Researcher: The target is sarcosine oxidase subunit gamma from Pseudomonadota: MPRLAYRSPLSGAAAPLGIVGITGRGVRLIEKPLPAMIELRGDPNDERFINGAAAALGFAPPLIPCTSAAAHGWRALWSRPDGWLLVGPQGESEAKLTALKSALAGIHHVAVDVSHRAVVLELSGDNARRVLAKGCPLDLHPRAFKAGNCARTILTGQPVLIHALSDAPAYDLYIEQGLARALWLWFKEATREYAA

The starting design is an 81-residue minibinder: MSKEEAKEEMAKLIKELMELMLKLIDKGKFSESDPDLKRFLEVLDELKKILEENGFDKDDEAYMYYKAFRGAIRRLLRKNQ

Structure prediction before any mutation:
């Protein structure tokens, strides 16, 4: 049982990159512990799909683009017309995936554990929007992108999913694991003017 | 227009729909004469026109965006009442 001796959800995958965060004037970037993440796809106009997903999640996935919903420690981030990123507590992906597949049995869907495919960076502070604006075309003005909103977009040519956590502001950035180090290095440069 | 030109134009329209949707959500309640609503419906109709006139089928991702925004604005309008 050697694998069990040194592997637990809390000890082994907390922060895949292991990077030291960035702190500057009005800007903070940290790597978050890796959450459970599931890609869910299906027909949003099929009531059986929406009801089945809701039964497994405890809430309906959001049907309005660029919005999110949350309950019971899980979030559903609208990412595409037929797709959501589900984000939950570390270690819960297998149980949630099983619940989704059971509730959606016989209904057209995709439910895949993608926890190993992404990292999560949290960017916050009064200058966070100015930093993102250097590489992201999305209008991040508070009137256009508020807490709870999410969007799949490009940051310096790389795909990211941005979730606004607060209007202070704070954002979670969901980045493909293979691309995340390059984006972190970009953030080091993009935040250099705010260094103490 | 060519299919490539149609895809480029549709991408611009989809981006505009996203921006307008977020503005309308932020307002919460808005009149039927709201200029963002009027523009949203115009862009939605333009997207539909490009999809139909250039032979894009209903499985195309742009058509899926059209349906998603159409459904979303209907939901927002019901809540607005």
């Amino acid at each position: 049982m050697p694998r069990l001796a040194y592997r637990s959800p809390l000890s082994g995958a907390a922060a895949p990159l292991g990077i030291v965060g960035i702190t500057g004037r009005g800007v903070r970037l940290i790597e978050k512990p890796l959450p459970a993440m599931i890609e869910l796809r299906g027909d949003p106009n099929d009531e059986r799909f929406i009801n089945g997903a809701a039964a497994a999640l405890g809430f309906a996935p959001p049907l309005i683009p660029c919005t999110s919903a949350a309950a019971h420690g899980w979030r559903a981030l609208w990412s595409r017309p037929d797709g959501w990123l589900l984000v939950g507590p570390q270690g819960e992906s297998e149980a949630k995936l099983t619940a989704l597949k059971s509730a959606l049995a016989g209904i057209h869907h995709v439910a895949v554990d993608v926890s190993h495919r992404a990292v999560v960076l949290e960017l916050s502070g009064d200058n966070a929007r100015r930093v993102l604006a250097k590489g992201c075309p999305l209008d991040l003005h508070p009137r256009a992108f508020k807490a709870g909103n999410c969007a799949r977009t490009i940051l310096t040519g790389q795909p990211v999913l941005i979730h606004a956590l607060s209007d202070a502001p704070a954002y979670d950035l969901y980045i493909e694991q293979g691309l995340a180090r390059a984006l972190w290095l970009w953030f080091k440069e993009a935040t250099r003017e705010y260094a103490a | 227009m060519s299919k490539e030109e149609a895809k480029e134009e549709m991408a611009k329209l989809i981006k505009e729909l996203m921006e307008l949707m977020l503005k309308l959500i932020d307002k919460g309640k808005f009149s039927e004469s709201d200029p963002d609503l009027k523009r949203f419906l115009e862009v939605l109709d333009e997207l539909k026109k490009i999809l139909e006139e250039n032979g894009f089928d209903k499985d195309d991702e742009a058509y899926m965006y059209y349906k998603a925004f159409r459904g979303a604005i209907r939901r927002l309008l019901r809540k607005n009442q």

How does it sit?

Modeller: Every structure and binding effect here is computed, not measured. On binder helix 1, Met18 and Leu22 meet target Cys66, Met21 and Ile25 cover target Ile64, and Asp26 pairs with target Lys146. Helix 3 lies across the target's Leu63–Pro65 loop and its Trp78, Arg80, Pro81 and Asp82. Each variant is compared with its parent, the best design so far.

Researcher: Binder Phe69 touches target Pro65, Ala72 target Ile64 and Pro65, and Arg75 target Leu63. Is it true that F69W+A72K+R75K would leave binding unaffected?

Modeller: No, predicted binding drops sharply, so the parent stays. No reliable pose emerges. Larger side chains may crowd target Pro65, but no substitution can be blamed individually.

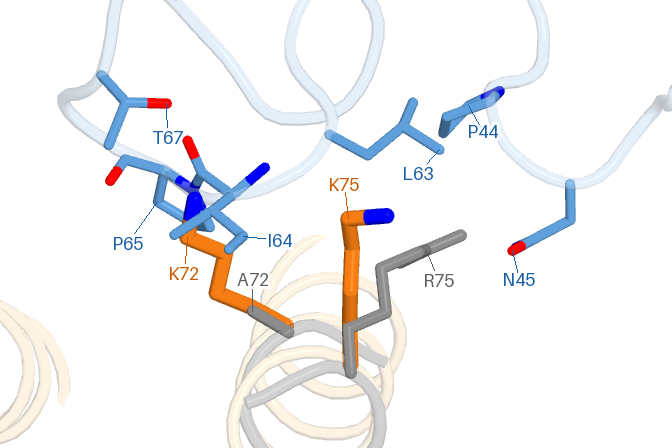
A72K and R75K overlaid on the parent's pose near target Leu63, Ile64 and Pro65, with old side chains gray, new ones orange and target residues blue. In every panel, a dashed line is a polar contact in that particular model; some don't hold up in repeat predictions, and the text doesn't count them.

Researcher: Binder Met18 rests on target Cys66, Tyr65 on target Trp78 and Pro81, and Arg75 on target Leu63. Is binding preserved in M18L+Y65R+R75I?

Modeller: No, it's predicted to be reduced, and the binder's placement is uncertain. Losing an aromatic ring beside target Trp78 could matter, though the other substitutions may contribute.

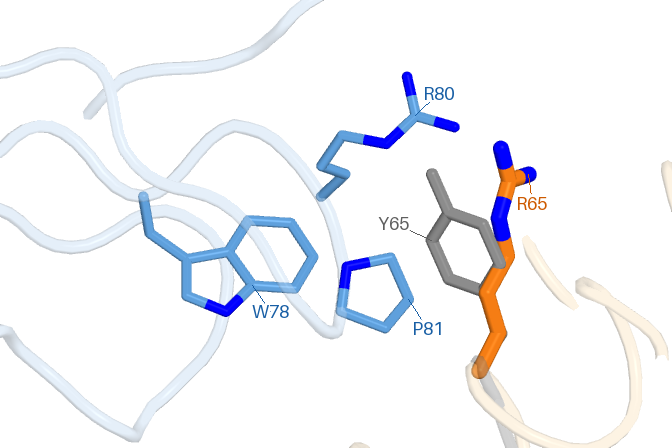
Y65R overlaid on the parent's pose beside target Trp78, Arg80 and Pro81.

Researcher: Binder Asp26 forms a salt bridge with target Lys146. Should I expect D26G to leave binding intact, or change it?

Modeller: Change it, much for the better in the prediction, and this becomes the parent. Gly26 only grazes target Arg143 and Lys146. Binder Leu22 trades target Ala144 for Phe145, and binder Arg75 reaches target Ile64 as binder Met21 leaves it. Perhaps stripping water from the carboxylate costs more than its salt bridge repays.

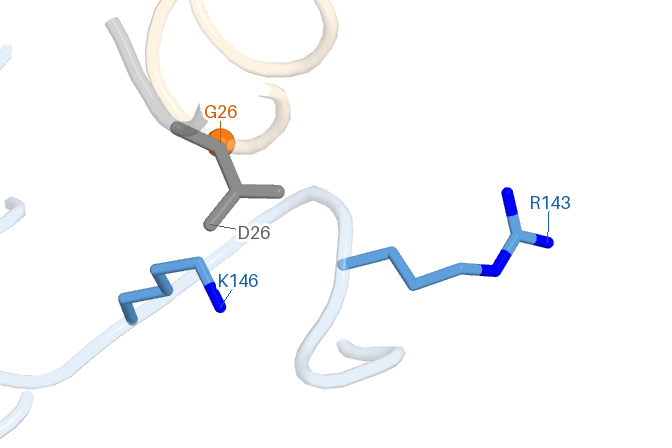
D26G beside target Arg143 and Lys146.

Researcher: Binder Gly26 makes little contact, Glu61 pairs with target Arg80, and Phe69 meets target Pro65. Would G26Y+E61D+F69M leave binding unaffected?

Modeller: No, modelled binding falls steeply, with no dependable pose. Tyrosine may be too bulky, or aspartate too short to reach target Arg80, but the effects can't be separated.

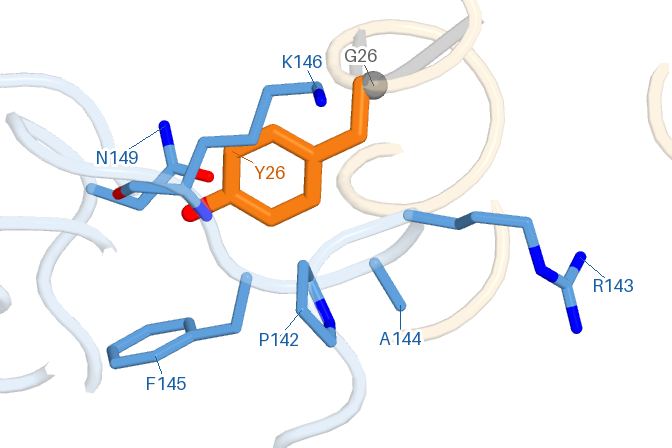
G26Y overlaid on the parent's pose near target Ala144, Lys146 and Asn149.

Researcher: Binder Leu22 nestles against target Cys66, Phe145 and Asn149, while binder Leu76 now has no stable contact. Is binding preserved in L22K+F69V+L76W?

Modeller: No, it's predicted to be greatly reduced, and no convincing placement appears. Putting lysine's charge into a largely nonpolar contact is one plausible cause.

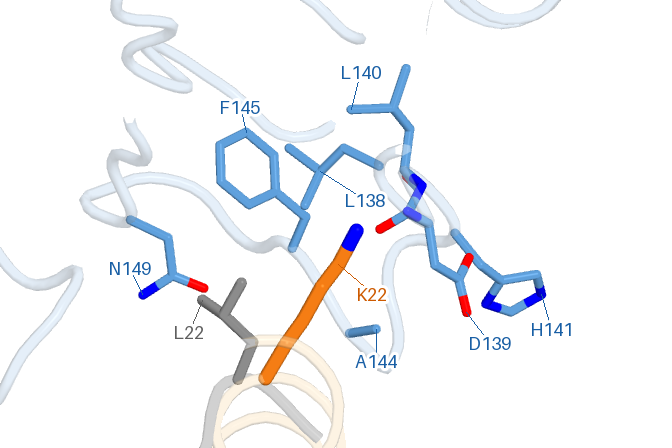
L22K overlaid on the parent's pose near target Leu138, Phe145 and Asn149.

Researcher: Binder Asp57 sits in a loop without lasting target contact. Does D57E leave binding intact, or change it?

Modeller: It leaves predicted binding intact. Glutamate keeps the charge and likewise finds no steady partner. The parent retains Asp57.

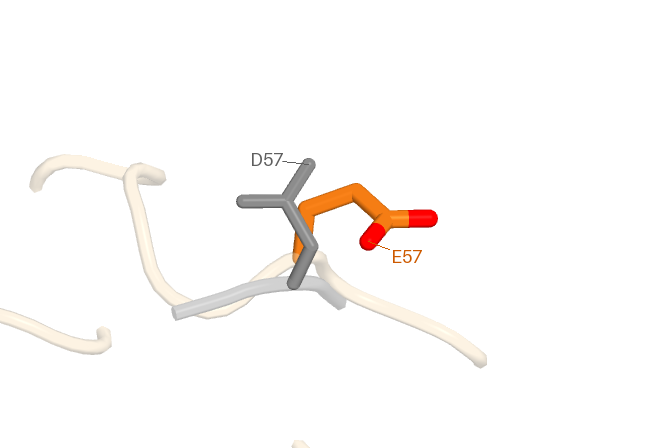
D57E, with no target residue close enough to draw.

Researcher: Binder Lys3, on helix 1, also lies away from the target. Is it true that K3R would leave binding unaffected?

Modeller: Yes, essentially unaffected in the prediction. Arginine stays outside the interface too, and isn't carried forward.

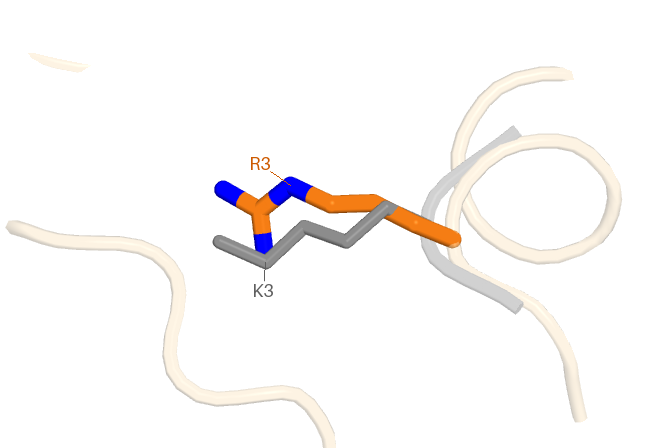
K3R, with no target residue near enough to show.

Researcher: Binder Met64 lies against target Pro81 and Asp82. Is binding preserved in M64I?

Modeller: No, computed binding is much reduced. Isoleucine keeps target Pro81 but misses Asp82, and binder Tyr65 loses target Trp78. Methionine's long, flexible chain probably fits where a shorter, branched one cannot.

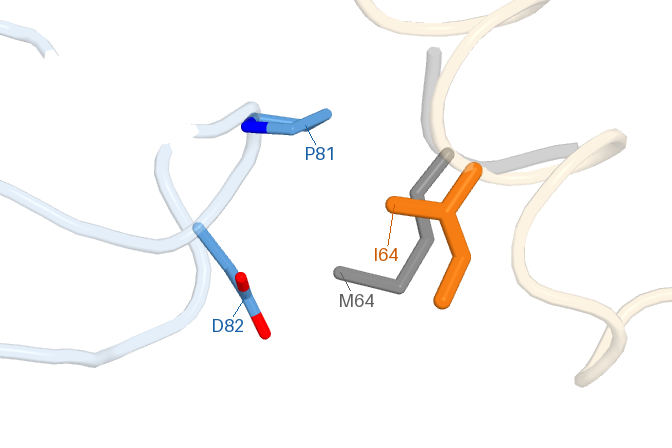
M64I beside target Pro81 and Asp82.

Researcher: Binder Ala68 also touches target Pro81. Should I expect A68G to leave binding intact, or change it?

Modeller: Change it, much for the worse as modelled. Glycine hardly reaches that proline, binder Met64 loses target Pro81 and Asp82, and binder Tyr65 moves from target Trp78 to Arg80. New contacts, including a hydrogen bond from binder Arg75 to target Asn45, don't compensate. Alanine's methyl likely seats this patch and steadies the helix.

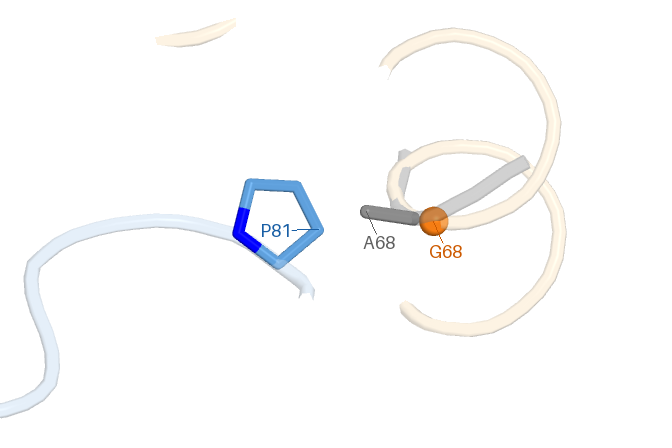
A68G beside target Pro81, with the parent overlaid on the new pose.

Researcher: Binder Lys23 skims target Asp139, Arg143 and Ala144, Ala68 rests on target Pro81, and binder Leu76 has no steady partner. Would K23Q+A68D+L76R leave binding unaffected?

Modeller: No, predicted binding drops heavily, leaving no trustworthy pose. A carboxylate pressed against target Pro81 is a reasonable suspect, though it isn't isolated here.

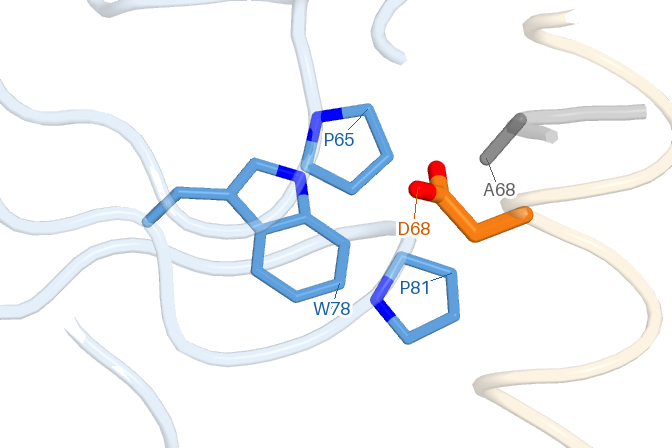
A68D near target Pro65, Trp78 and Pro81.

Researcher: Binder Ile25 covers target Ile64. Is binding preserved in I25P?

Modeller: No, it's expected to be far weaker. Proline scarcely meets target Ile64, and binder Tyr65 loses target Trp78. Lacking a backbone amide hydrogen, proline may also distort helix 1.

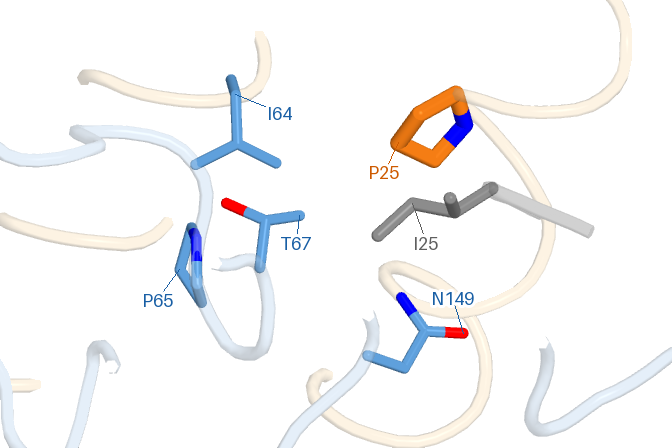
I25P near target Ile64, Pro65, Thr67 and Asn149.

Researcher: Binder Gly26 just brushes target Arg143 and Lys146. Does G26E leave binding intact, or change it?

Modeller: It changes predicted binding, much for the worse. Glutamate forms a salt bridge with target Lys146, and binder Met21 replaces binder Arg75 on target Ile64, echoing the starting design. An acid here seems to favor a poorer arrangement despite the charge pairing.

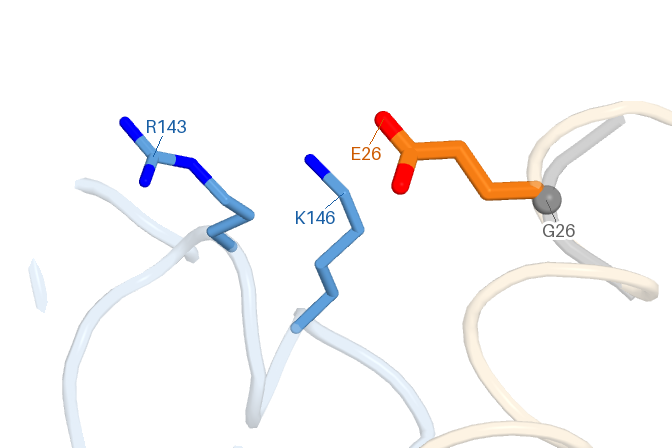
G26E beside target Arg143 and Lys146, with the parent overlaid on the new pose.

Researcher: Binder Ile25 meets target Ile64, Tyr65 target Trp78 and Pro81, and Phe69 target Pro65. Is it true that I25F+Y65W+F69M would leave binding unaffected?

Modeller: No, computed binding drops greatly. The new residues keep those partners, and Phe25 adds target Thr67, but the pose shifts. Binder Leu22 loses target Phe145, and binder Arg75 loses target Ile64. The bigger rings may push the helices out of place.

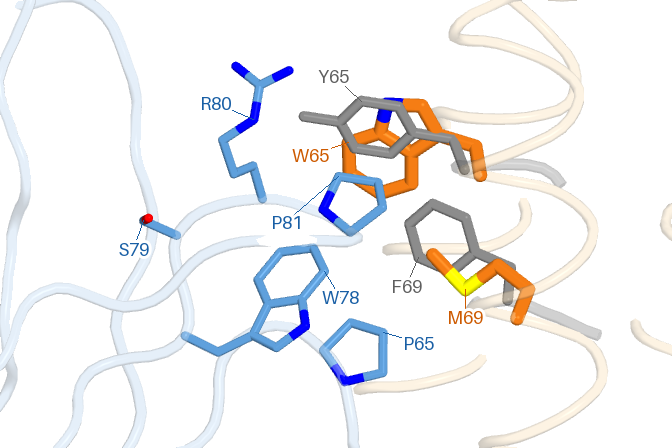
Y65W and F69M near target Pro65, Trp78 and Pro81.

Researcher: Binder Met18 touches target Cys66, Gly26 grazes target Arg143 and Lys146, and Gly71 on binder helix 3 has no stable contact. Is binding preserved in M18Q+G26N+G71R?

Modeller: Preserved and improved in the prediction, making this the parent. Gln18 keeps target Cys66 and hydrogen-bonds to the backbone of target Arg152. Asn26 hydrogen-bonds to target Asn149 and the backbone of target Ala144, and lies against target Lys146, bonding to it through its own backbone. Arg71 rests on target Asn45 and hydrogen-bonds to it. These polar contacts probably help, but no single substitution can take the credit.

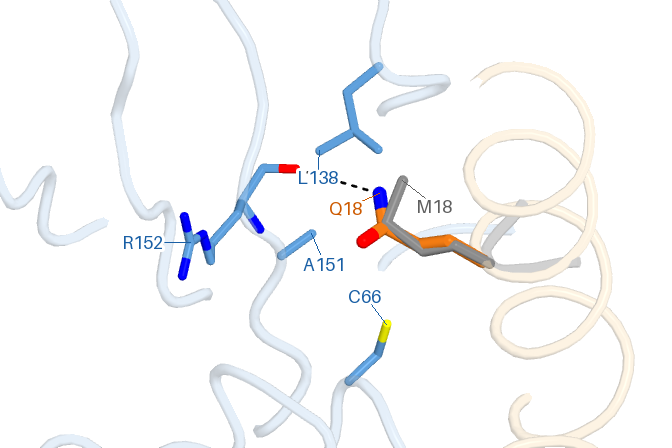
M18Q near target Cys66, Leu138, Ala151 and Arg152.

Researcher: Binder Glu19 lightly brushes target Pro137. Should I expect E19N to leave binding intact, or change it?

Modeller: Leave it intact, by the prediction. Asparagine only skims target Leu138 and Asp139, suggesting a peripheral position. The parent keeps Glu19.

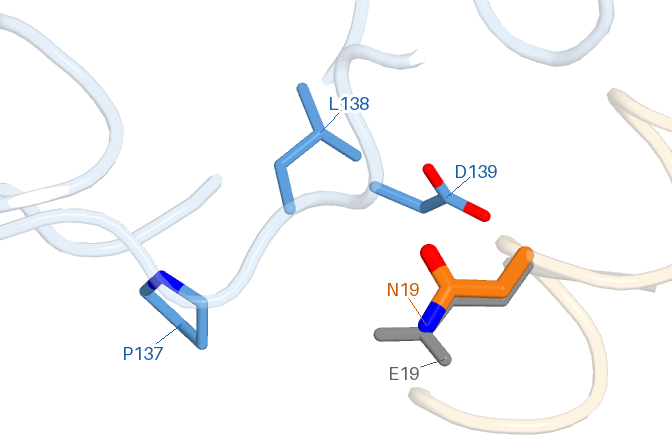
E19N near target Pro137, Leu138 and Asp139.

Researcher: Binder Lys23 now grazes target Asp139 and Ala144. Would K23R leave binding unaffected?

Modeller: Yes, modelled binding is essentially unaffected. Arginine settles against target Ala144, apparently adding little, so Lys23 stays.

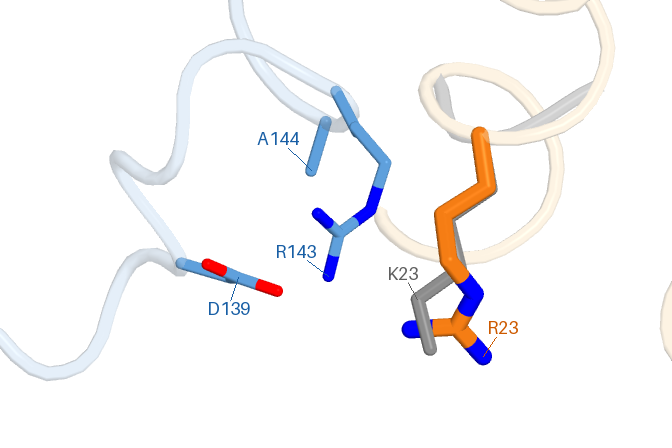
K23R near target Asp139, Arg143 and Ala144.

Researcher: Binder Lys23 has those same light contacts, while binder Leu41 on helix 2 and Lys79 on helix 3 have none that persist. Is binding preserved in K23R+L41N+K79R?

Modeller: Yes, essentially preserved in the prediction. Arg23 merely brushes target Asp139 and Ala144, and the others remain unengaged, which likely explains it. The parent stands.

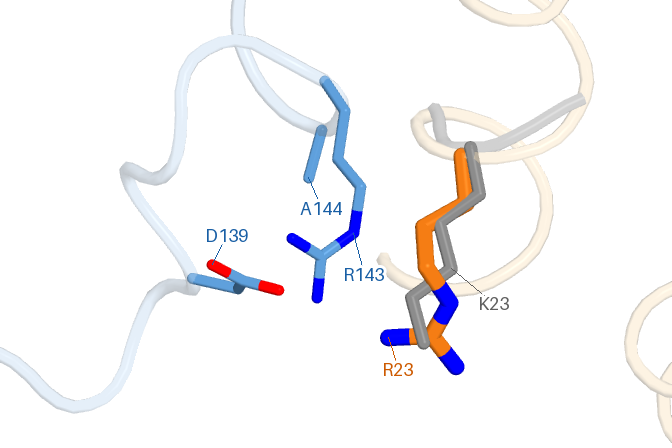
K23R in the combined variant, near target Asp139, Arg143 and Ala144.

Researcher: Binder Leu22 contacts target Cys66, Phe145 and Asn149, Ala72 target Pro65, and Arg75 target Leu63 and Ile64. Does L22S+A72G+R75T leave binding intact, or change it?

Modeller: It changes expected binding, much for the worse. Ser22 and Gly72 hardly reach the target, Thr75 keeps only target Ile64, and binder Asn26 loses its bond to target Ala144. Despite new contacts elsewhere, shrinking these side chains together probably hollows out the interface.

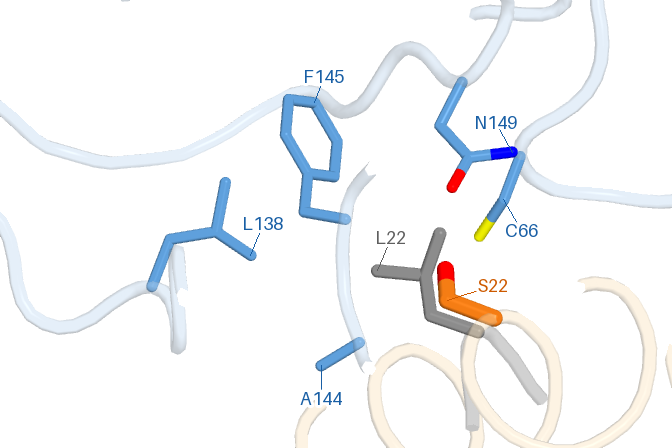
L22S near target Cys66, Ala144, Phe145 and Asn149.

Researcher: Which design is best overall?

Modeller: The one carrying M18Q+D26N+G71R relative to the start, with a confidently modelled interface and far better predicted binding: MSKEEAKEEMAKLIKELQELMLKLINKGKFSESDPDLKRFLEVLDELKKILEENGFDKDDEAYMYYKAFRRAIRRLLRKNQ

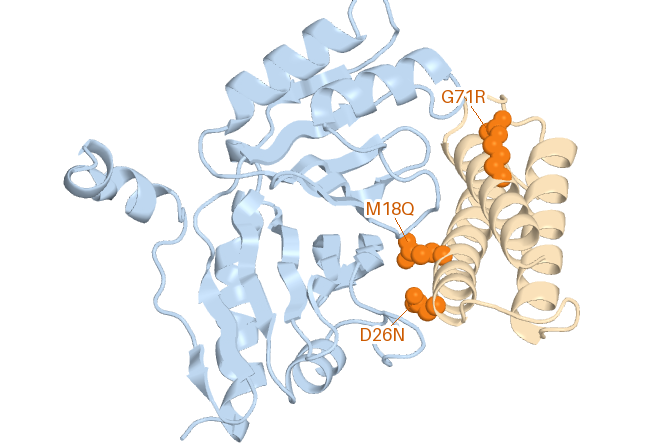
The final complex, with the target pale blue, the binder pale orange and the side chains from M18Q+D26N+G71R as orange spheres.

Researcher: What does this target want from a binder?

Modeller: The predictions favor closely fitted nonpolar contacts. On binder helix 1, that means Leu22 against target Cys66 and Phe145, and Ile25 against target Ile64. On helix 3, it means flexible Met64 and small Ala68 against target Pro81. Single substitutions support binder positions 25, 64 and 68. The case for Leu22, aromatic Tyr65 and Phe69, small Ala72, long Arg75 and the Glu61 salt bridge rests on contacts and combined variants.

Around that core, they favor hydrogen bonding from binder Gln18, Asn26 and Arg71, supported as a group. They disfavor acids at binder position 26, even with a salt bridge available, along with proline at 25, isoleucine at 64 and glycine at 68. Less certainly, they also disfavor adding charge or bulk to the core, or trimming its side chains away.